How can a binder grip a surface where charged side chains sit among aromatic rings, prolines and loop backbone? It must cover the nonpolar patches while giving partners to any polar groups it takes out of water. Here a nanobody faces that problem on structural protein P5 from Gammaproteobacteria.

Target sequence: MLHKAKQYTNLPRGIRNNNPLNIRENAGTDYQWEGERIKDDDPEFEEFTNPVYGIRAGARVLASYRRRGVVTLGDIIATWAPPTENDTESYINGVAQATGLQPYNTVEPNHYPALIAAMIRHENGIQPYSMELIRTGVALA

Starting nanobody: QLQLVESGGGLVQAGGSMRLSCAASRNIDNYTVGWHRQAPGKQRELVAKIYSGGTKYADSVKGRFTISRDNTKNTVYLQMNSLKVEDTAVYYCAAELPRLPFEYWGQGTQVTVSS

Predicted structure:
């Protein structure tokens, strides 16, 4: 059953922006994401033409964290969502519960789809995407 | 582009103190900023990092080094006390925004601790 008016007009910002991991605008950098919208209707957060590109962007950040040694669930989330703008402890605990991982566990790349799904739910309050879409975005990273 | 410039390095005798500065070309309030060091023949290692809610230190420097931030000057400091010869290294400043796949690095500043 579709929740048309509520889903369209009251959708979380990340879902409306096809940026379900809330990648911030990087105006202070020259980095450009694949699949960014040409028009910028949100000056704080990135906007994508399709959620697969927003998910890809998140997976590329996780892969970069891994290359730099940021590999435990707790360290990933603390780097992703530091305490000044987030309730980082709550985020870690929510993702840990949703994935079945402990904060001290290393997150391997094959865990990224489940991790991303849990992060999407935390960021937006809902996780509306199929796991096939999430795996596709991760594979494109 | 974010640019980072380290300063304050030089020669210091063991037991002495030194303060390094990392000046950013723009506001870095929401960046995580870290000091790393690389001694001759060794891998680069994290020394200290500061992010919006806290700090982290390598075990080898805890109690001797303090990382701090002055957002009005876009500058991060590393206060190094009780210096030892094994602290001799090139010290690098690195900064990253949350949710970006890269980090910015400075050119490094040499710290030499003589006995």
């Amino acid at each position: 059953m579709l929740h048309k008016a509520k889903q369209y007009t009251n959708l979380p910002r990340g879902i409306r922006n096809n940026n379900p991991l809330n990648i911030r605008e990087n105006a202070g950098t020259d980095y450009q994401w694949e699949g960014e919208r040409i028009k910028d209707d949100d000056p704080e957060f990135e906007e994508f033409t399709n959620p697969v590109y927003g998910i890809r962007a998140g997976a590329r950040v996780l892969a970069s964290y891994r290359r730099r040694g940021v590999v435990t669930l707790g360290d990933i989330i603390a780097t992703w969502a530091p305490p000044t703008e987030n309730d980082t402890e709550s985020y870690i605990n929510g993702v840990a519960q949703a994935t079945g991982l402990q904060p001290y566990n290393t997150v391997e790349p094959n865990h990224y789809p489940a991790l991303i799904a849990a992060m999407i739910r935390h960021e937006n309050g809902i996780q509306p995407y199929s796991m096939e879409l999430i795996r596709t975005g991760v594979a494109l990273a | 582009q974010l640019q980072l410039v380290e300063s304050g390095g030089g020669l210091v005798q063991a037991g002495g103190s030194m303060r390094l500065s990392c000046a950013a070309s723009r506001n870095i309030d929401n960046y995580t900023v870290g000091w790393h060091r690389q001694a001759p023949g060794k891998q680069r290692e994290l020394v200290a990092k500061i992010y919006s809610g806290g700090t982290k230190y390598a075990d080898s420097v805890k109690g001797r080094f303090t990382i701090s931030r002055d957002n009005t000057k876009n500058t991060v400091y590393l206060q190094m006390n009780s210096l030892k010869v094994e602290d001799t290294a090139v010290y690098y400043c690195a900064a990253e925004l949350p949710r970006l796949p890269f980090e910015y690095w400075g050119q490094g500043t040499q710290v030499t601790v003589s006995s």

All structures and binding effects here are computed predictions, not experimental findings. Each variant mutates the parent sequence, the best nanobody so far, and replaces it only if predicted to bind better.

Is binding lost with E96Y and E103D? Both CDR3 glutamates form salt bridges with target R68.

Prediction: Yes, binding declines, and no reliable pose emerges. Removing one charge and shortening the other side chain may disrupt the pairing, but their effects cannot be separated.

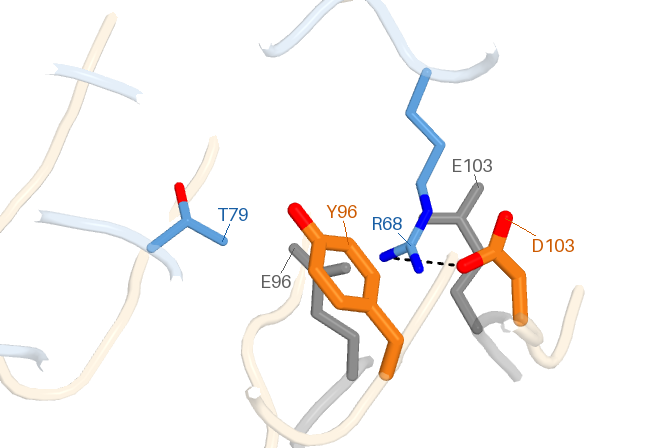
E96Y and E103D near target R68 and T79, with old side chains gray, new ones orange and target residues blue. Here and below, any dashes link polar atoms that lie close in one sampled model; a bond that most other predictions lack is treated as absent in the text.

Do G53F and P98M together favour or disfavour binding? G53 in CDR2 grazes target P83, and P98 in CDR3 rests on target P82.

Prediction: They disfavour it. The binder cannot be placed with confidence; added bulk or altered loop shape could be responsible.

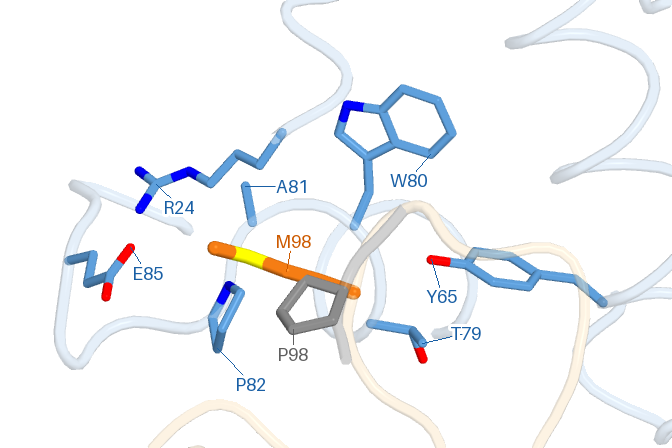
P98M near target Y65, W80 and P82.

If built, would R99Y beat the parent sequence? This CDR3 arginine pairs with target E123, lies against I23 and W80, and hydrogen-bonds to the backbone of L21, N22 and W80.

Prediction: Probably not; it falls far short, with no dependable pose. Tyrosine presumably cannot replace arginine's charge and spread of hydrogen-bond donors.

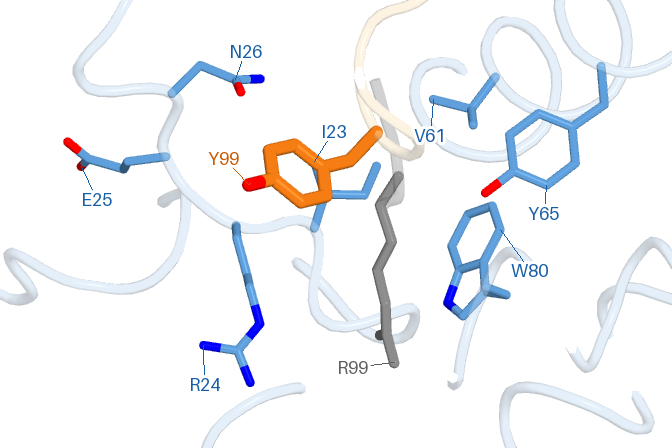
R99Y among target I23, Y65 and W80.

Is the T32W, L100Q variant worth synthesizing for tighter binding? T32 in CDR1 has no steady contact, while L100 in CDR3 touches target N26.

Prediction: Yes, likely worth it, and both mutations carry forward. W32 covers target T79 and P82 and hydrogen-bonds to the T79 backbone, while Q100 bonds to the backbone of target R24. Either mutation could contribute.

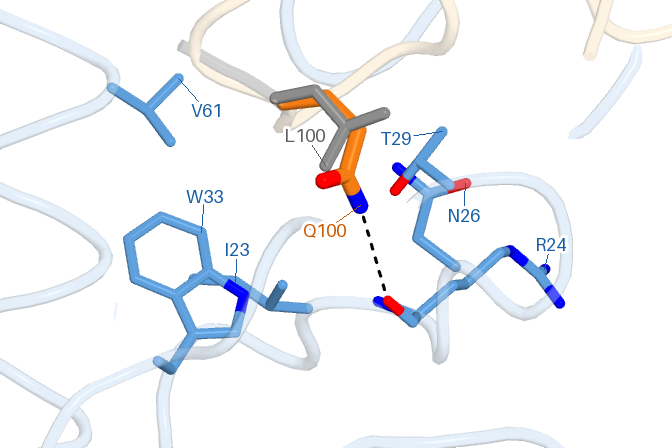
L100Q near target R24 and N26.

Is E96F a gain, a loss or neutral? E96 forms a salt bridge with target R68.

Prediction: Gain, and F96 joins the parent sequence. Its ring lies against target R68 and T79. Covering these residues may be worth more than a salt bridge that competes with water.

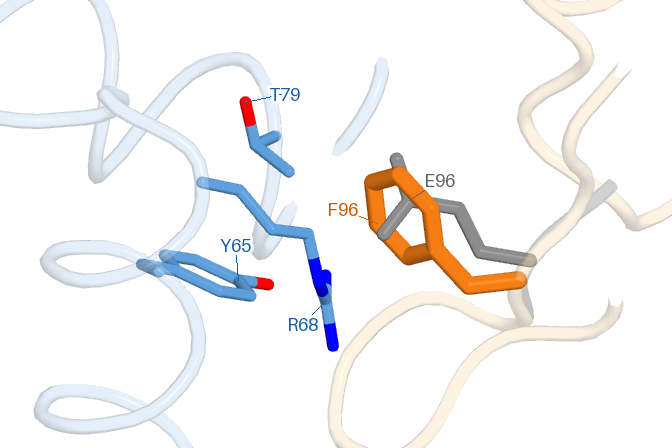
E96F beside target Y65, R68 and T79.

Is binding lost with R99S? R99 holds target E123, W80 and the L21 backbone.

Prediction: Yes, binding declines sharply. Serine touches target I23 but makes neither the salt bridge nor the backbone bonds, probably because it is short and uncharged.

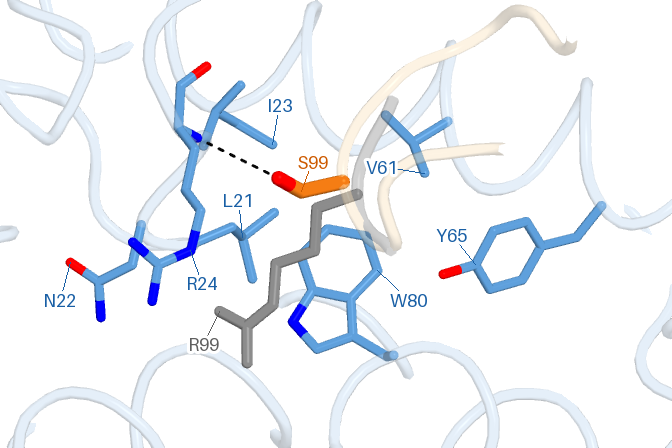
R99S among target L21, I23 and W80.

Does W32A favour or disfavour binding? W32 covers target T79 and P82 and bonds to the T79 backbone.

Prediction: It strongly disfavours binding. Alanine makes no lasting contact, suggesting that the tryptophan itself carries much of the interface.

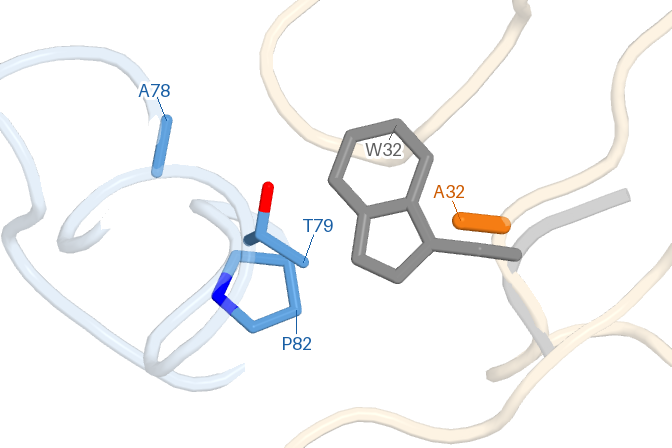
W32A near target A78, T79 and P82.

Would a variant with Y51F and Q100I beat the parent sequence? Y51 in CDR2 rests on target P82; Q100 touches target N26 and bonds to the R24 backbone.

Prediction: Probably not; it falls short. F51 keeps its contact, but I100 only brushes the target. The lost hydrogen bond is a plausible cause, though two positions change.

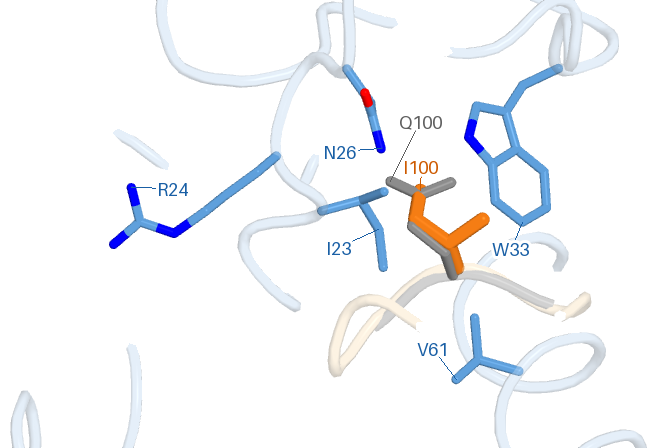
Q100I near target R24, N26 and V61.

Is the R26W, Q100N variant worth making for tighter binding? Binder R26 in CDR1 grazes target G28, and Q100 engages target R24 and N26.

Prediction: No, it probably binds worse. W26 finds no steady partner. N100 keeps the bond to target R24 but loses the N26 contact, and binder R99 loses its bond to target L21. The shorter amide may shift the loop, although W26 could also matter.

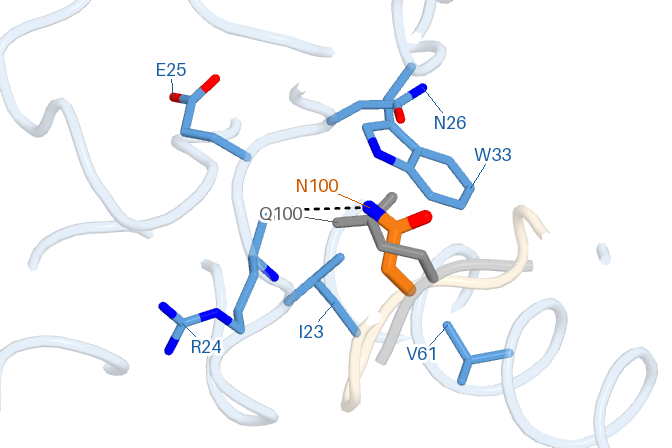
Q100N near target R24 and N26.

Does W32Y count as a gain, a loss or neutral? W32 spans target T79 and P82.

Prediction: Loss. Tyrosine touches target T79 and bonds to the A78 and T79 backbone, but leaves P82. The extra hydrogen bond apparently cannot make up for the smaller ring.

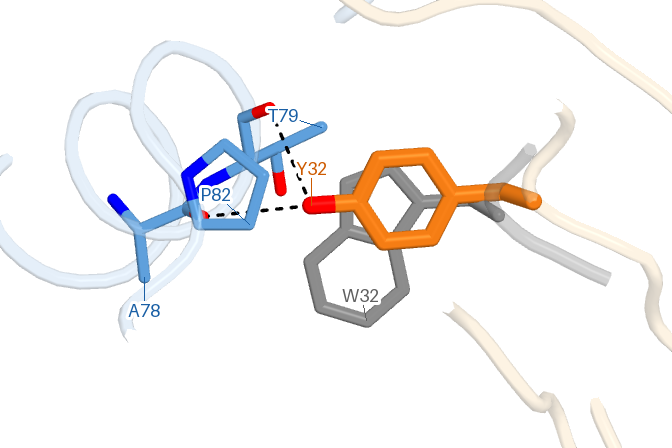
W32Y beside target A78, T79 and P82.

Is binding lost with S52I and R99N? S52 in CDR2 now has no steady contact, while R99 engages target L21, W80 and E123.

Prediction: Yes, binding declines steeply, and the pose becomes uncertain. Losing arginine is the likely cause, given the earlier single mutations, but S52I is not tested alone.

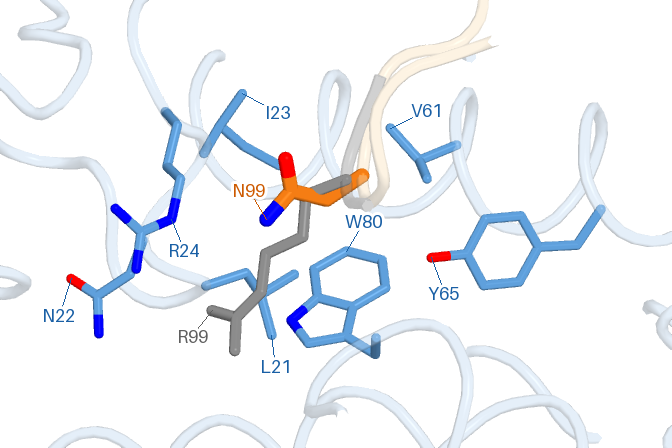
R99N among target L21, N22 and W80.

Do K49Y and G54Y, both in CDR2, favour or disfavour binding? K49 skims target V70 and T79, and G54 has no stable contact.

Prediction: They favour it, and both enter the parent sequence. Y54 lies against target P83, while Y49 only brushes target R68. Binder H36 gains a bond to the backbone of target R68, and binder E103 a salt bridge with target R67. Aromatic rings suit proline surfaces, which may help, but neither mutation is isolated.

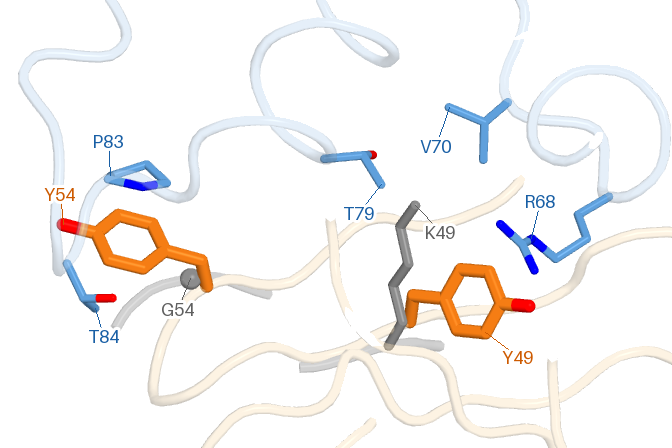
G54Y and K49Y with target R68, V70, T79 and P83.

If built, would the Y54S, F96Q variant outdo the parent sequence? Y54 covers target P83, and F96 covers target R68 and T79.

Prediction: Probably not; it falls short. S54 scarcely reaches the target, while Q96 hydrogen-bonds to target S64 and R68. Binder W32 shifts, losing target P82 and its T79 backbone bond. The new polar contacts seem not to repay the disturbed packing.

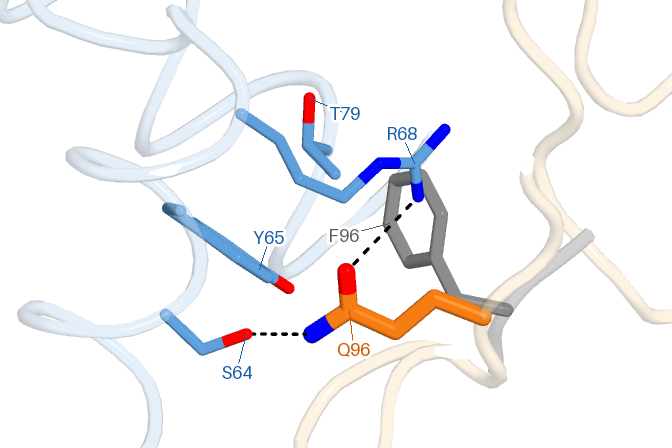
F96Q among target S64, Y65, R68 and T79.

Is W32A worth synthesizing for tighter binding now that Y49 and Y54 are present? W32 still sits on target T79 and P82.

Prediction: No, it probably binds far worse. Alanine again has no steady contact, and binder P98 loses target P82. The added tyrosines apparently cannot compensate.

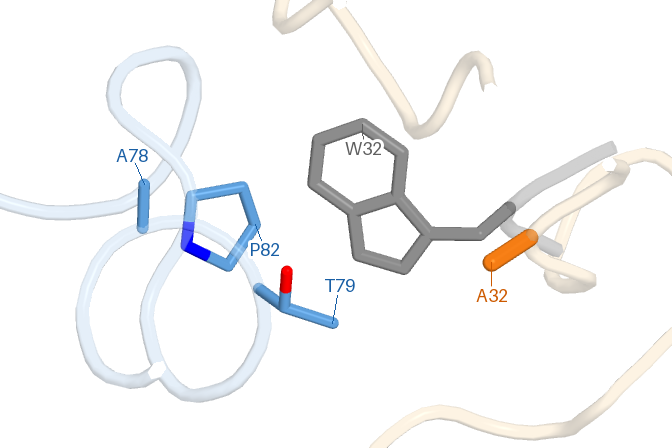
W32A beside target A78, T79 and P82.

Is R99L a gain, a loss or neutral? R99 lies against target W80, pairs with E123 and bonds to the L21 and W80 backbone.

Prediction: A large loss. Leucine still touches target W80 but makes none of the polar interactions, so nonpolar contact alone appears insufficient.

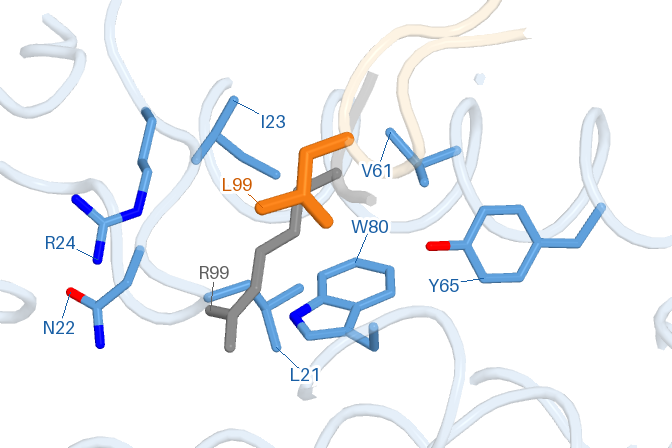
R99L among target L21, V61 and W80.

Is binding lost with P101W? This CDR3 proline nestles against target Y31, W33 and V61, and its backbone bonds to target R67.

Prediction: Yes, binding declines. Tryptophan reaches the same nonpolar residues but loses the backbone bond. Proline's compact ring may hold the loop in a better shape.

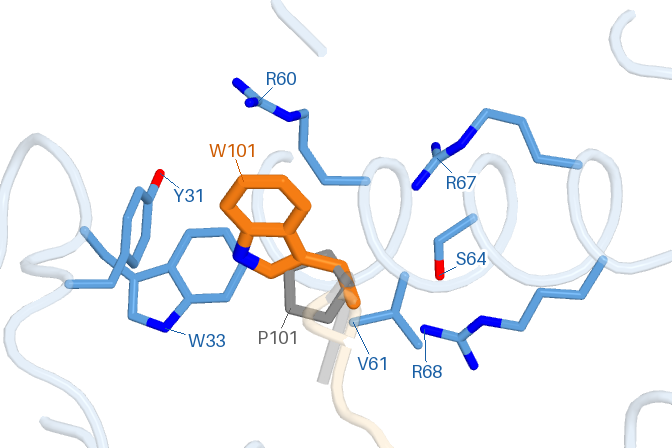
P101W near target Y31, W33, V61 and R67.

Does Y51F alone favour or disfavour binding? Y51 rests on target P82.

Prediction: It does neither, and the parent sequence keeps Y51. Phenylalanine makes the same contact, so the hydroxyl seems dispensable. This points to Q100I as the likelier cause of the earlier paired loss.

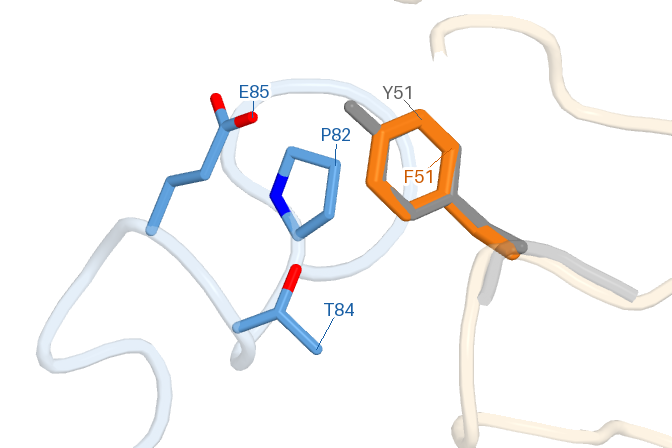
Y51F near target P82, T84 and E85.

Would Y51H with P101W beat the parent sequence? Y51 touches target P82, and P101 meets target Y31, W33, V61 and R67.

Prediction: Probably not; it falls far short. H51 keeps target P82 and adds T84 and E85 contacts, while the W101 backbone bonds to target R68 instead of R67. Binder P98 loses its bond to target Y65, and binder E103 its bridge to target R67. The drop exceeds that of P101W alone, suggesting that histidine adds a cost in this combination.

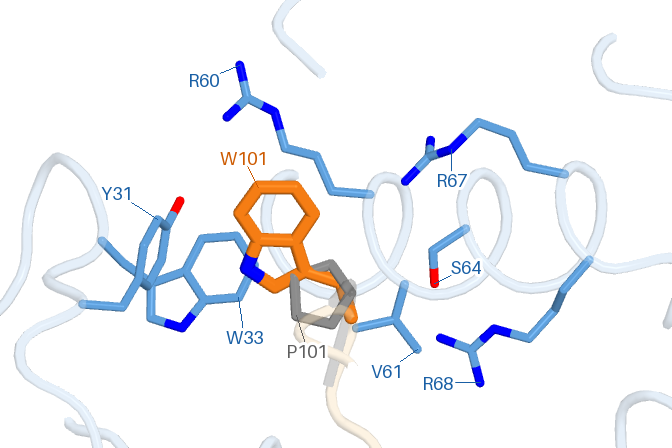
P101W among target Y31, W33, R67 and R68.

The best design carries T32W, K49Y, G54Y, E96F and L100Q. It is predicted to bind far better than the starting nanobody, with a confidently modelled interface.

Final sequence: QLQLVESGGGLVQAGGSMRLSCAASRNIDNYWVGWHRQAPGKQRELVAYIYSGYTKYADSVKGRFTISRDNTKNTVYLQMNSLKVEDTAVYYCAAFLPRQPFEYWGQGTQVTVSS

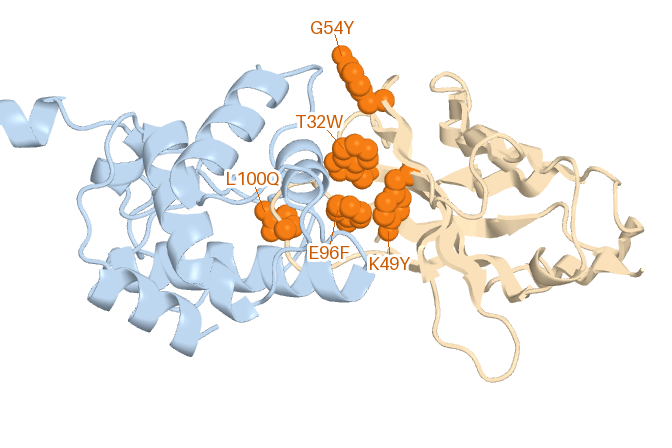
The final complex, with the target pale blue, the binder pale orange and side chains that differ from the start as orange spheres.

The predictions favour two anchors on the binder. Arginine at 99 meets target E123 and the backbone of L21 and W80, and tryptophan at 32 spans target T79 and P82. Around them, they favour phenylalanine at 96 against target R68, glutamine at 100 reaching the target R24 backbone, and proline at 101 against target Y31, W33 and V61. Binder position 51 accepts tyrosine or phenylalanine, and the tyrosines at 49 and 54 are supported as a pair. Binder K56 and E103 supply further modelled salt bridges, though neither is tested alone.

For predicted binding, avoid replacing R99, shrinking W32 or putting tryptophan at 101. Be wary, too, of trading aromatic packing for extra hydrogen bonds, since the variants that do so are computed to bind worse.